Shaping a nanobody against transcription elongation factor GreAB

The target was the transcription elongation factor GreAB from an Elusimicrobiota bacterium, possibly just one domain of it. The site was a largely helical surface with adjoining loops and a little strand.

Target sequence: MDKIPCFTRLNAERISKYLFSNDTIDSRDRNNWQVLGEKVRKGKIVDSRKIRPDVVTMNSRVQLKDLDTNKEILINLVFPDDASIEQGKLSVLSPMGTAILGYSQGDAIKWEDPYRIRRIRLIKIHYQPEAAGDYTF

Starting nanobody: QVQLQESGGGLVEAGGSLRLSCLGSGLPIRSYSMGWFRQAPGKEREFVASIDQRVGLTNYADSVKGRFTISRDNAKNTVYLQMSSLKPEDTAVYYCAGQKGGLTKVWGQGTQVTVSS

Predicted complex (target, then binder):
């Protein structure tokens, strides 16, 4: 996606720390680490109190639509240690998590997994910590 | 691939200061995220500080915030760790590390820091 993503400084710092402080956890995540690191390096960084409420931040609850299947899913975007498929907590290091972080409600996002291009739309942000006054993520 | 060499370790009294240097050779460090880890005897290596390619994006372990400062000088191909208000629990081998684009980190050989009470 050519749009410049937007991050809170705290999210950028924690992601950069996570990526740097960990060795390789899983080879399947290696490519997403590279993509996520580049997004943070090139993205716009703003103070947590100034990020727009329609931007996906860490711990946001987000409704997504797969544009190829028309199926919708509801996820919480979390750091890897908090991930849980059963609870709908999607790791930021997953392909979808890496793709959506920093983009806005209404955006159409495409990303490549090993064998195909996936297309999703950010339908709605149901909860953004910063919009609720929580600046701790 | 860049090669990293630490220097500046030694013995220091509690409350004292020490500056570690990490010299890169072979390749420029400007395209690397750089940082420091430390390992005390019998413990796992732990993150201390990092500085991204992007100026001003730094991170610190909670145990060193406010006492340690990481900086880089790309023209000298060197990363620094300024350590102040040192405590006996800061005693460890300190390792410099560099990481390019999420790839496997390259590591230095380590330098011993010993803080006496």
């Amino acid at each position: 996606m050519d749009k410049i993503p937007c991050f809170t400084r705290l999210n950028a710092e924690r992601i950069s720390k996570y990526l740097f402080s960990n060795d390789t956890i899983d080879s399947r995540d290696r490519n997403n680490w590279q993509v996520l690191g580049e997004k943070v390096r090139k993205g716009k960084i703003v103070d947590s109190r100034k990020i727009r409420p329609d931007v996906v931040t860490m711990n946001s609850r987000v409704q997504l639509k797969d544009l190829d299947t028309n199926k919708e899913i509801l996820i919480n975007l979390v750091f890897p240690d908090d991930a849980s498929i059963e609870q709908g907590k999607l790791s930021v290091l997953s392909p979808m998590g890496t793709a959506i972080l920093g983009y806005s409600q209404g955006d159409a996002i495409k990303w490549e997994d090993p064998y195909r291009i996936r297309r999703i739309r950010l339908i709605k942000i149901h909860y953004q910590p910063e919009a609720a006054g929580d600046y701790t993520f | 691939q860049v090669q990293l060499q630490e220097s500046g370790g030694g013995l220091v009294e509690a409350g004292g200061s020490l500056r570690l240097s990490c010299l890169g050779s072979g390749l420029p460090i400007r395209s690397y995220s750089m940082g420091w880890f430390r390992q005390a005897p019998g413990k796992e290596r732990e993150f201390v500080a990092s500085i991204d390619q992007r100026v001003g994006l730094t991170n610190y372990a909670d145990s060193v915030k406010g006492r340690f400062t990481i900086s880089r000088d790309n023209a000298k191909n060197t990363v620094y760790l300024q350590m102040s208000s040192l405590k006996p629990e800061d005693t460890a081998v300190y390792y410099c590390a560099g990481q390019k684009g999420g790839l496997t980190k390259v590591w230095g050989q380590g330098t011993q820091v010993t803080v006496s009470s």

Every structure was a prediction, and whether a swap helped, hurt or preserved binding was decided by computation, not experiment. Residues are numbered sequentially along each chain, not by an antibody scheme.

At the start, the binder's Ser33, Phe37, Phe47, Ser50, Gln99 and Lys105 surrounded target Phe20, while CDR2 reached target Glu13 and the stretch from Val40 to Ile45. Each round modified the working design, the best one so far.

The first round changed binder threonine 104 to isoleucine in CDR3, where the threonine only grazed target Thr24 and Arg30. Predicted affinity decreased sharply, and no reliable pose emerged. Such light contacts do not explain the loss, though the hydroxyl may have suited these polar surroundings.

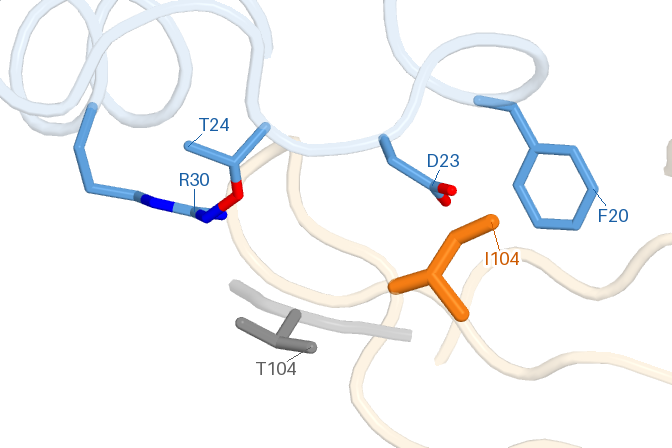
Threonine 104 to isoleucine, overlaid on the earlier pose near target Thr24 and Arg30, with the old side chain gray, the new one orange and target residues blue. Throughout, dashed lines are the polar contacts of just the one model drawn; some don't hold up in repeat predictions, and the text doesn't count them.

Next, the binder received two swaps, serine 33 to isoleucine and lysine 105 to histidine. Both old residues lay against target Phe20, and the lysine also hydrogen-bonded to the backbone of Phe20 and Asn22 and formed a salt bridge with Asp23. Predicted affinity was essentially unchanged, so neither swap was kept. Ile33 and His105 still touched Phe20, and the histidine retained the bond to its backbone. Binder Arg45 took over the Asp23 salt bridge, but binder Gln53 let go of target Arg41, so gains and losses may have cancelled.

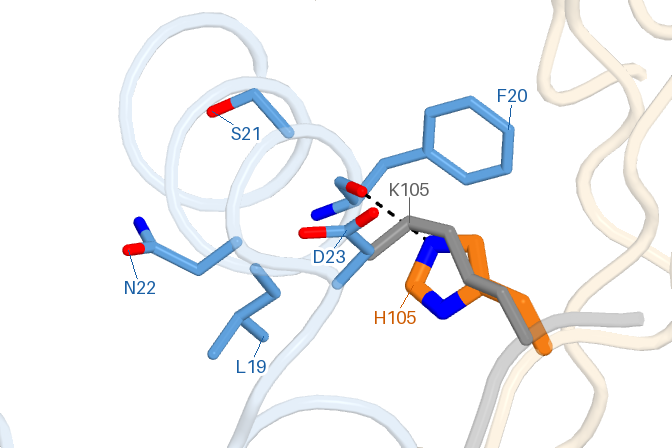
Lysine 105 to histidine, with target Phe20, Asn22 and Asp23.

Round three swapped glycine 101 to aspartate in CDR3, at a position that just brushed target Gln34. This was predicted to stabilize the complex, and it entered the working design. Asp101 rested against target Glu38 and formed a salt bridge with Arg41, although binder Gln53 lost its hydrogen bond to that arginine. Binder Gln99 also gained a bond to the backbone of target Leu19. The likeliest benefit was a new negative charge within reach of Arg41.

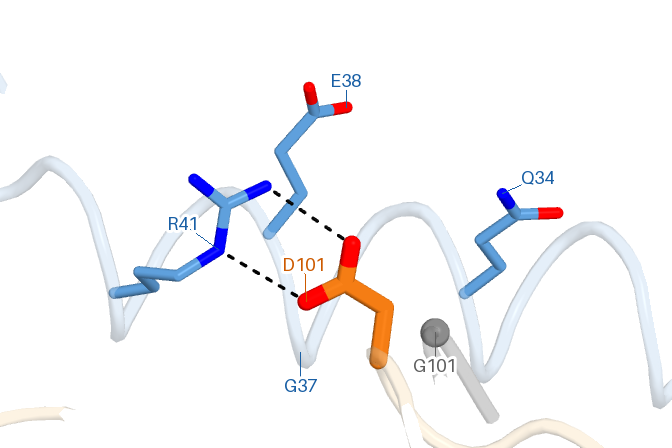
Glycine 101 to aspartate, with target Gln34, Glu38 and Arg41.

The fourth round paired threonine 58 to isoleucine in CDR2 with lysine 105 to histidine. The threonine scarcely met target Glu13, while the lysine still engaged Phe20, Asn22 and Asp23. The modelled interface improved, and both swaps were carried forward. Ile58 made no lasting target contact. His105 bonded to the Phe20 backbone and lay against Phe20 and Asp23, while binder Arg45 and Trp107 again picked up Asp23. That rearrangement may have helped, but it had appeared before without a net gain, and neither swap was tested alone.

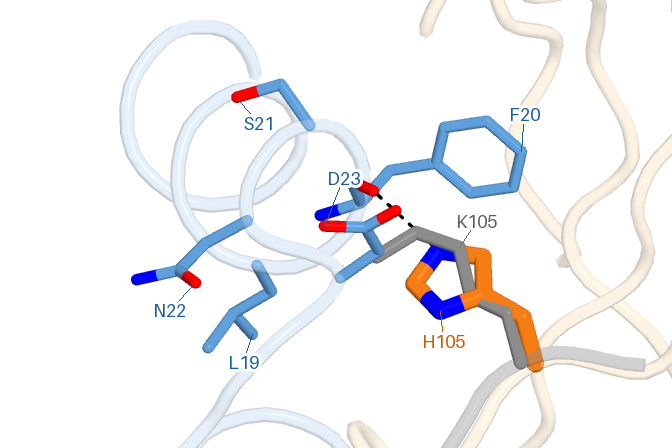
Lysine 105 to histidine, beside target Phe20, Ser21 and Asp23.

In CDR2, leucine 57 to glutamate replaced a side chain nestled against target Ala12, Glu13 and Ile45. By the model, the variant was far less likely to bind, and it could not be placed with confidence. A carboxylate was probably a poor substitute on this partly nonpolar patch, especially beside Glu13.

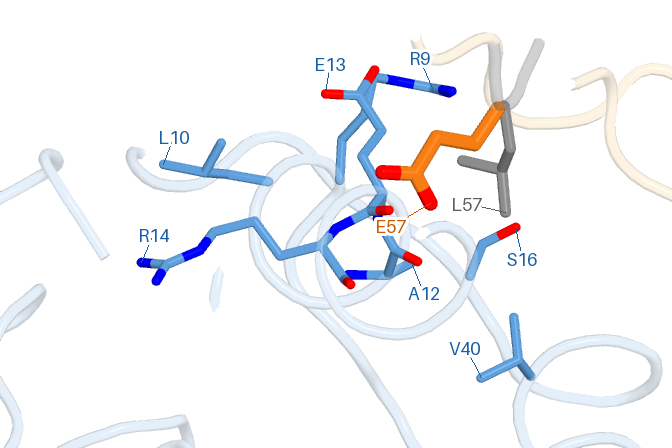
Leucine 57 to glutamate, overlaid on the earlier pose near target Ala12 and Glu13.

Round six combined leucine 57 to lysine, on the same patch, with alanine 97 to tyrosine in CDR3, where the alanine lightly touched target Phe20. The pair was predicted to destabilize the complex severely, and the pose became uncertain. Lysine may have lacked the leucine's nonpolar fit, or tyrosine may have crowded Phe20; the two effects could not be separated.

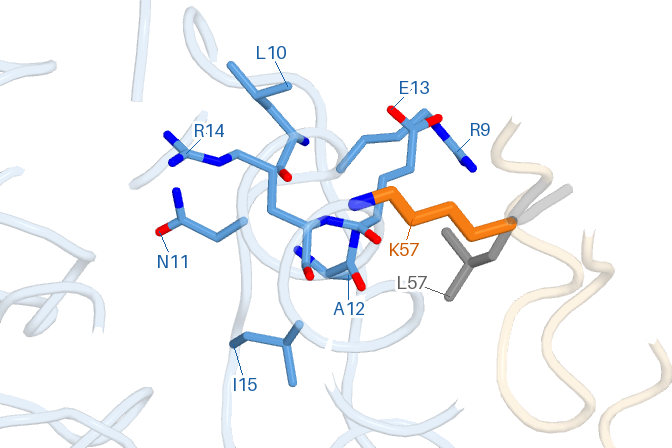
Leucine 57 to lysine, overlaid on the earlier pose near target Arg9, Ala12 and Glu13.

Then came serine 50 to aspartate, at a CDR2 position lying directly against target Phe20. The modelled interface deteriorated badly, leaving no dependable pose. Burying a charge against an aromatic ring would be costly, which probably outweighed any attraction to nearby target Lys17.

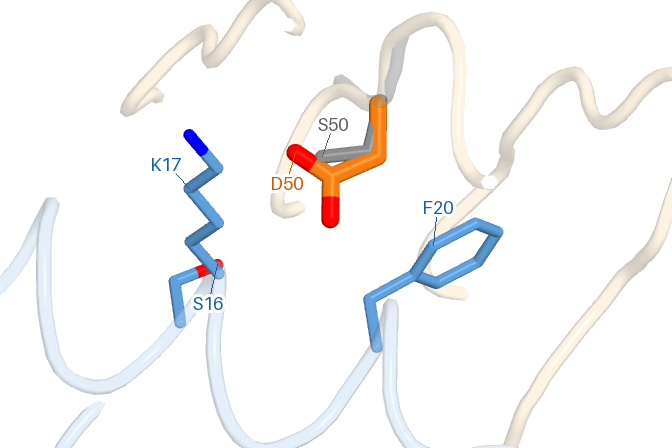
Serine 50 to aspartate, overlaid on the earlier pose with target Ser16, Lys17 and Phe20.

The eighth round made two CDR2 swaps, aspartate 52 to leucine and arginine 54 to alanine. The aspartate hydrogen-bonded to target Ser16, and the arginine bonded to the backbone of Val40, Arg41 and Gly43 while leaning on Ile45. Predicted affinity decreased steeply. The binder shifted, Leu52 merely touched Ser16, Ala54 touched Arg41, and binder Leu57 came away from Ile45. Neither new side chain could form hydrogen bonds, which plausibly unmoored the loop.

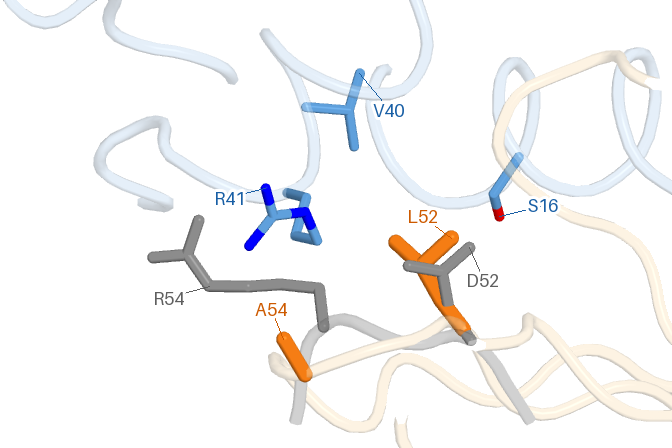
Arginine 54 to alanine and aspartate 52 to leucine, with the old binder overlaid on the new pose beside target Ser16, Val40 and Arg41.

In CDR1, glycine 35 to phenylalanine altered a position in glancing contact with target Phe20. The model rated this variant much less likely to bind and found no convincing pose. The added ring probably took up space that Phe20 needed.

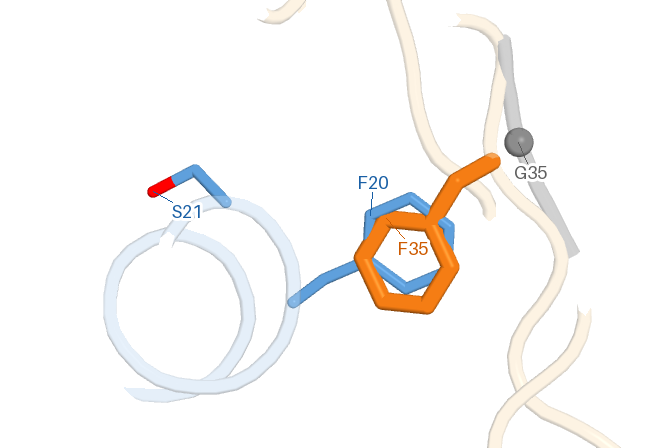
Glycine 35 to phenylalanine, overlaid on the earlier pose with target Phe20 and Ser21.

Round ten tried leucine 57 to histidine, again at the binder's contact with target Ala12, Glu13 and Ile45. The swap was predicted to destabilize the complex greatly, and no trustworthy pose resulted. Histidine is about leucine's size but flat and polar, suggesting that bulk alone was not enough.

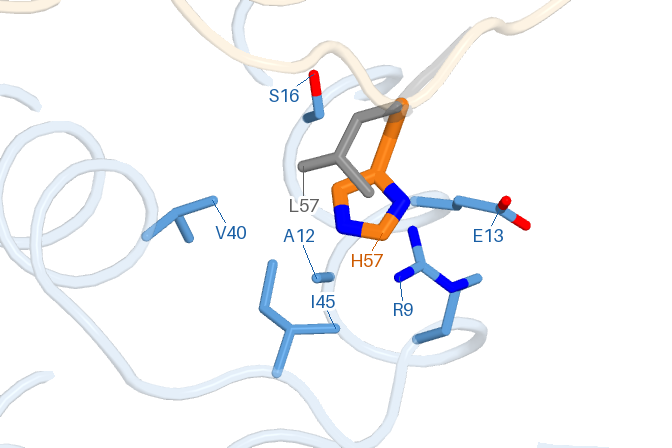
Leucine 57 to histidine, overlaid on the earlier pose near target Ala12, Glu13 and Ile45.

Arginine 54 to proline followed, replacing the binder side chain that held the backbone of target Val40, Arg41 and Gly43 and touched Ile45. Predicted affinity decreased. Pro54 only rested on Arg41, while binder Gln53 lost touch with Arg41 and Leu57 with Ile45. Made alone, this swap suggested that the arginine's reach and hydrogen bonds secured this edge, though proline may also have distorted the loop.

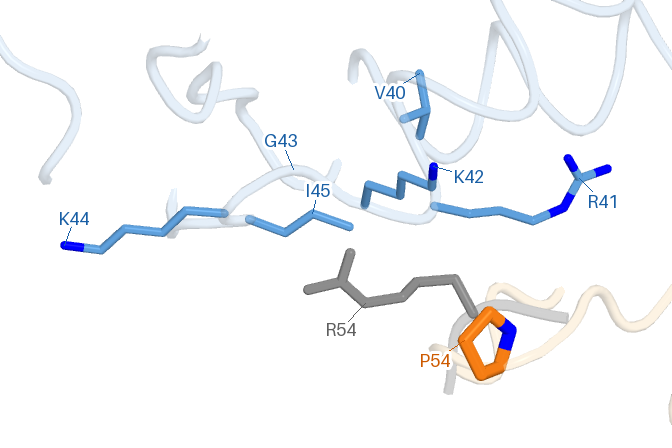
Arginine 54 to proline, with target Val40, Arg41, Gly43 and Ile45.

The twelfth round changed the binder's aspartate 52 to glutamine and glutamine 53 to tyrosine. The former bonded to target Ser16 and the latter lay against Arg41. The modelled interface deteriorated. Both contacts survived, but binder Arg54 lost its bond to the Val40 backbone. The larger side chains may have nudged the loop, or removing a negative charge near Arg41 may have mattered.

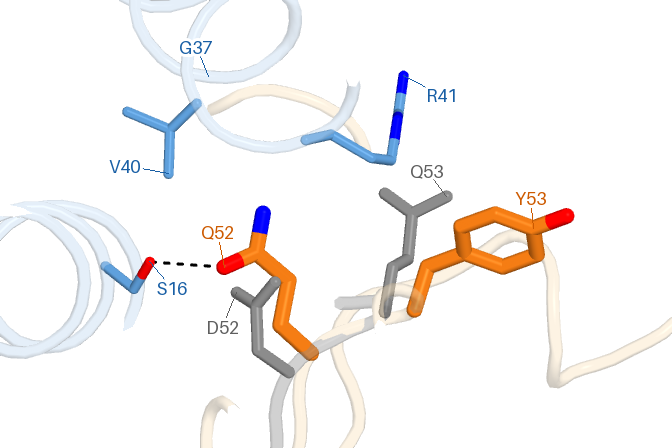
Aspartate 52 to glutamine and glutamine 53 to tyrosine, with target Ser16, Val40 and Arg41.

Aspartate 52 to proline was then combined with arginine 54 to aspartate, replacing the binder's links to target Ser16 and to the backbone around Arg41. The variant was far less likely to bind, by the model, and its pose was unreliable. Proline has no side-chain partner for Ser16, and aspartate cannot donate hydrogen bonds as arginine does, so either could have been responsible.

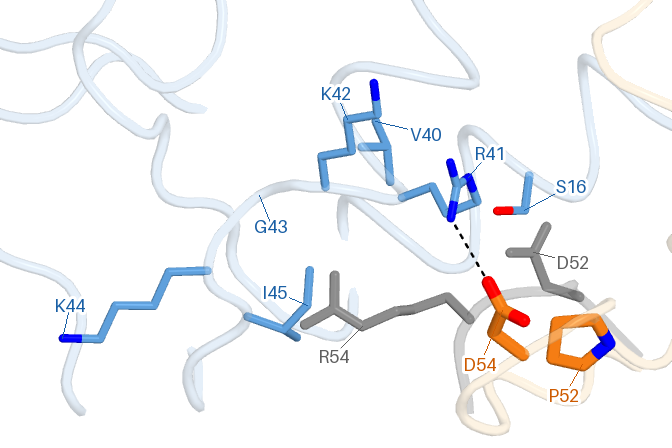
Arginine 54 to aspartate and aspartate 52 to proline, with target Ser16, Val40, Arg41 and Gly43.

Round fourteen swapped glutamine 99 to arginine in CDR3. The glutamine bonded to the backbone of target Leu19 and lay against Phe20. Predicted affinity increased, and the arginine joined the working design. It bonded to the backbone of Leu19, Phe20 and Asn22 and stretched across Phe20, Ile25 and Trp33. Binder Asp52 also gained a salt bridge with target Arg41, although a few contacts lapsed, including binder Tyr60's backbone bond to target Lys17. Arginine probably suited this spot because its guanidinium could reach the carbonyls at a helix end while its long chain covered nonpolar neighbours.

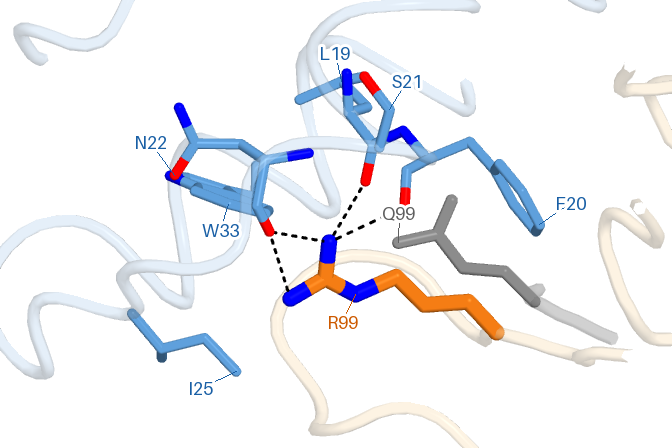
Glutamine 99 to arginine, with target Leu19, Phe20, Asn22, Ile25 and Trp33.

Leucine 57 to glycine removed the binder side chain lying on target Ala12, Glu13 and Ile45. The modelled interface deteriorated drastically, with no credible pose. Since glycine adds neither charge nor bulk, the simplest reading of all the swaps here was that leucine's own nonpolar packing mattered.

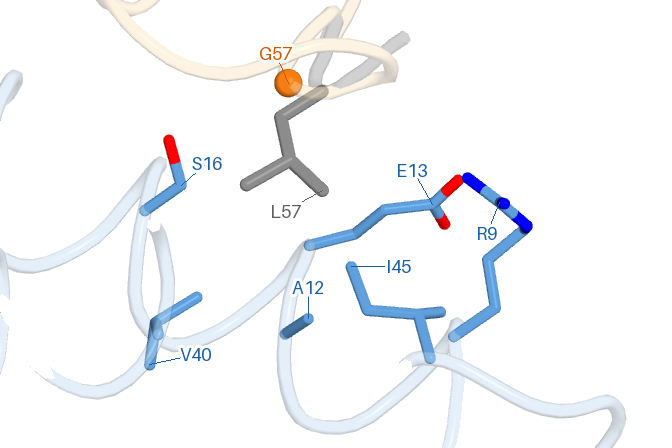
Leucine 57 to glycine, overlaid on the earlier pose near target Ala12, Glu13 and Ile45.

Glycine 35 to proline revisited the binder position that skimmed target Phe20. It was predicted to destabilize the complex strongly, and the binder found no settled pose. As with phenylalanine, there may have been no room for a side chain, and proline could also have disrupted the nanobody's strand.

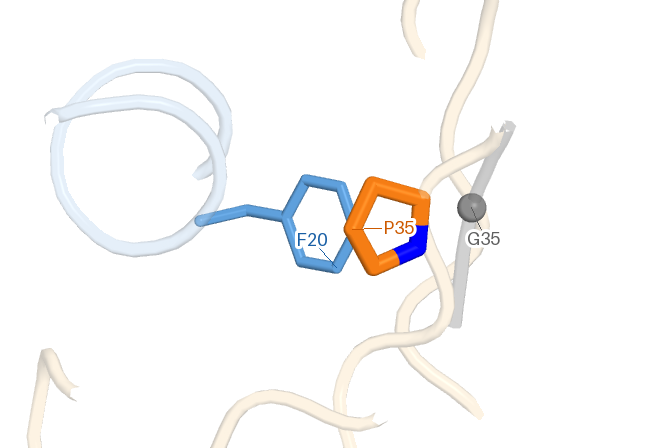
Glycine 35 to proline, overlaid on the earlier pose with target Phe20.

The best design overall came from round fourteen and carried Ile58, Arg99, Asp101 and His105. Its interface was confidently modelled, and its predicted affinity was far higher than at the start.

Final nanobody: QVQLQESGGGLVEAGGSLRLSCLGSGLPIRSYSMGWFRQAPGKEREFVASIDQRVGLINYADSVKGRFTISRDNAKNTVYLQMSSLKPEDTAVYYCAGRKDGLTHVWGQGTQVTVSS

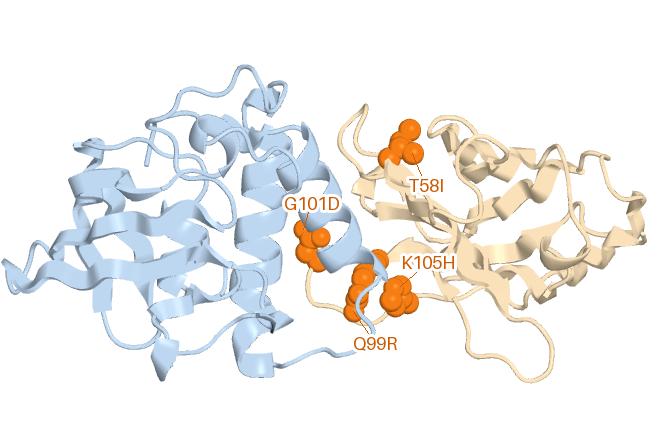
The final complex, with the target pale blue, the binder pale orange and side chains that differ from the start as orange spheres.

For this target, the predictions favored enclosing Phe20 with the binder's aromatic Phe37 and Phe47 and small, uncharged Gly35 and Ser50. On either side, they favored long hydrogen-bond donors reaching the target backbone: Arg99 near Leu19 to Asn22, and Arg54 near Val40 to Gly43. Binder Asp52 and Asp101 complemented target Arg41, binder Arg45 paired with target Asp23, and Leu57 supplied nonpolar packing on target Ala12, Glu13 and Ile45. Ile58 and His105 were supported only as a pair. The predictions argued against a bulky residue or proline at binder position 35, a negative charge at 50, isoleucine at 104, and giving up either Arg54 or Leu57.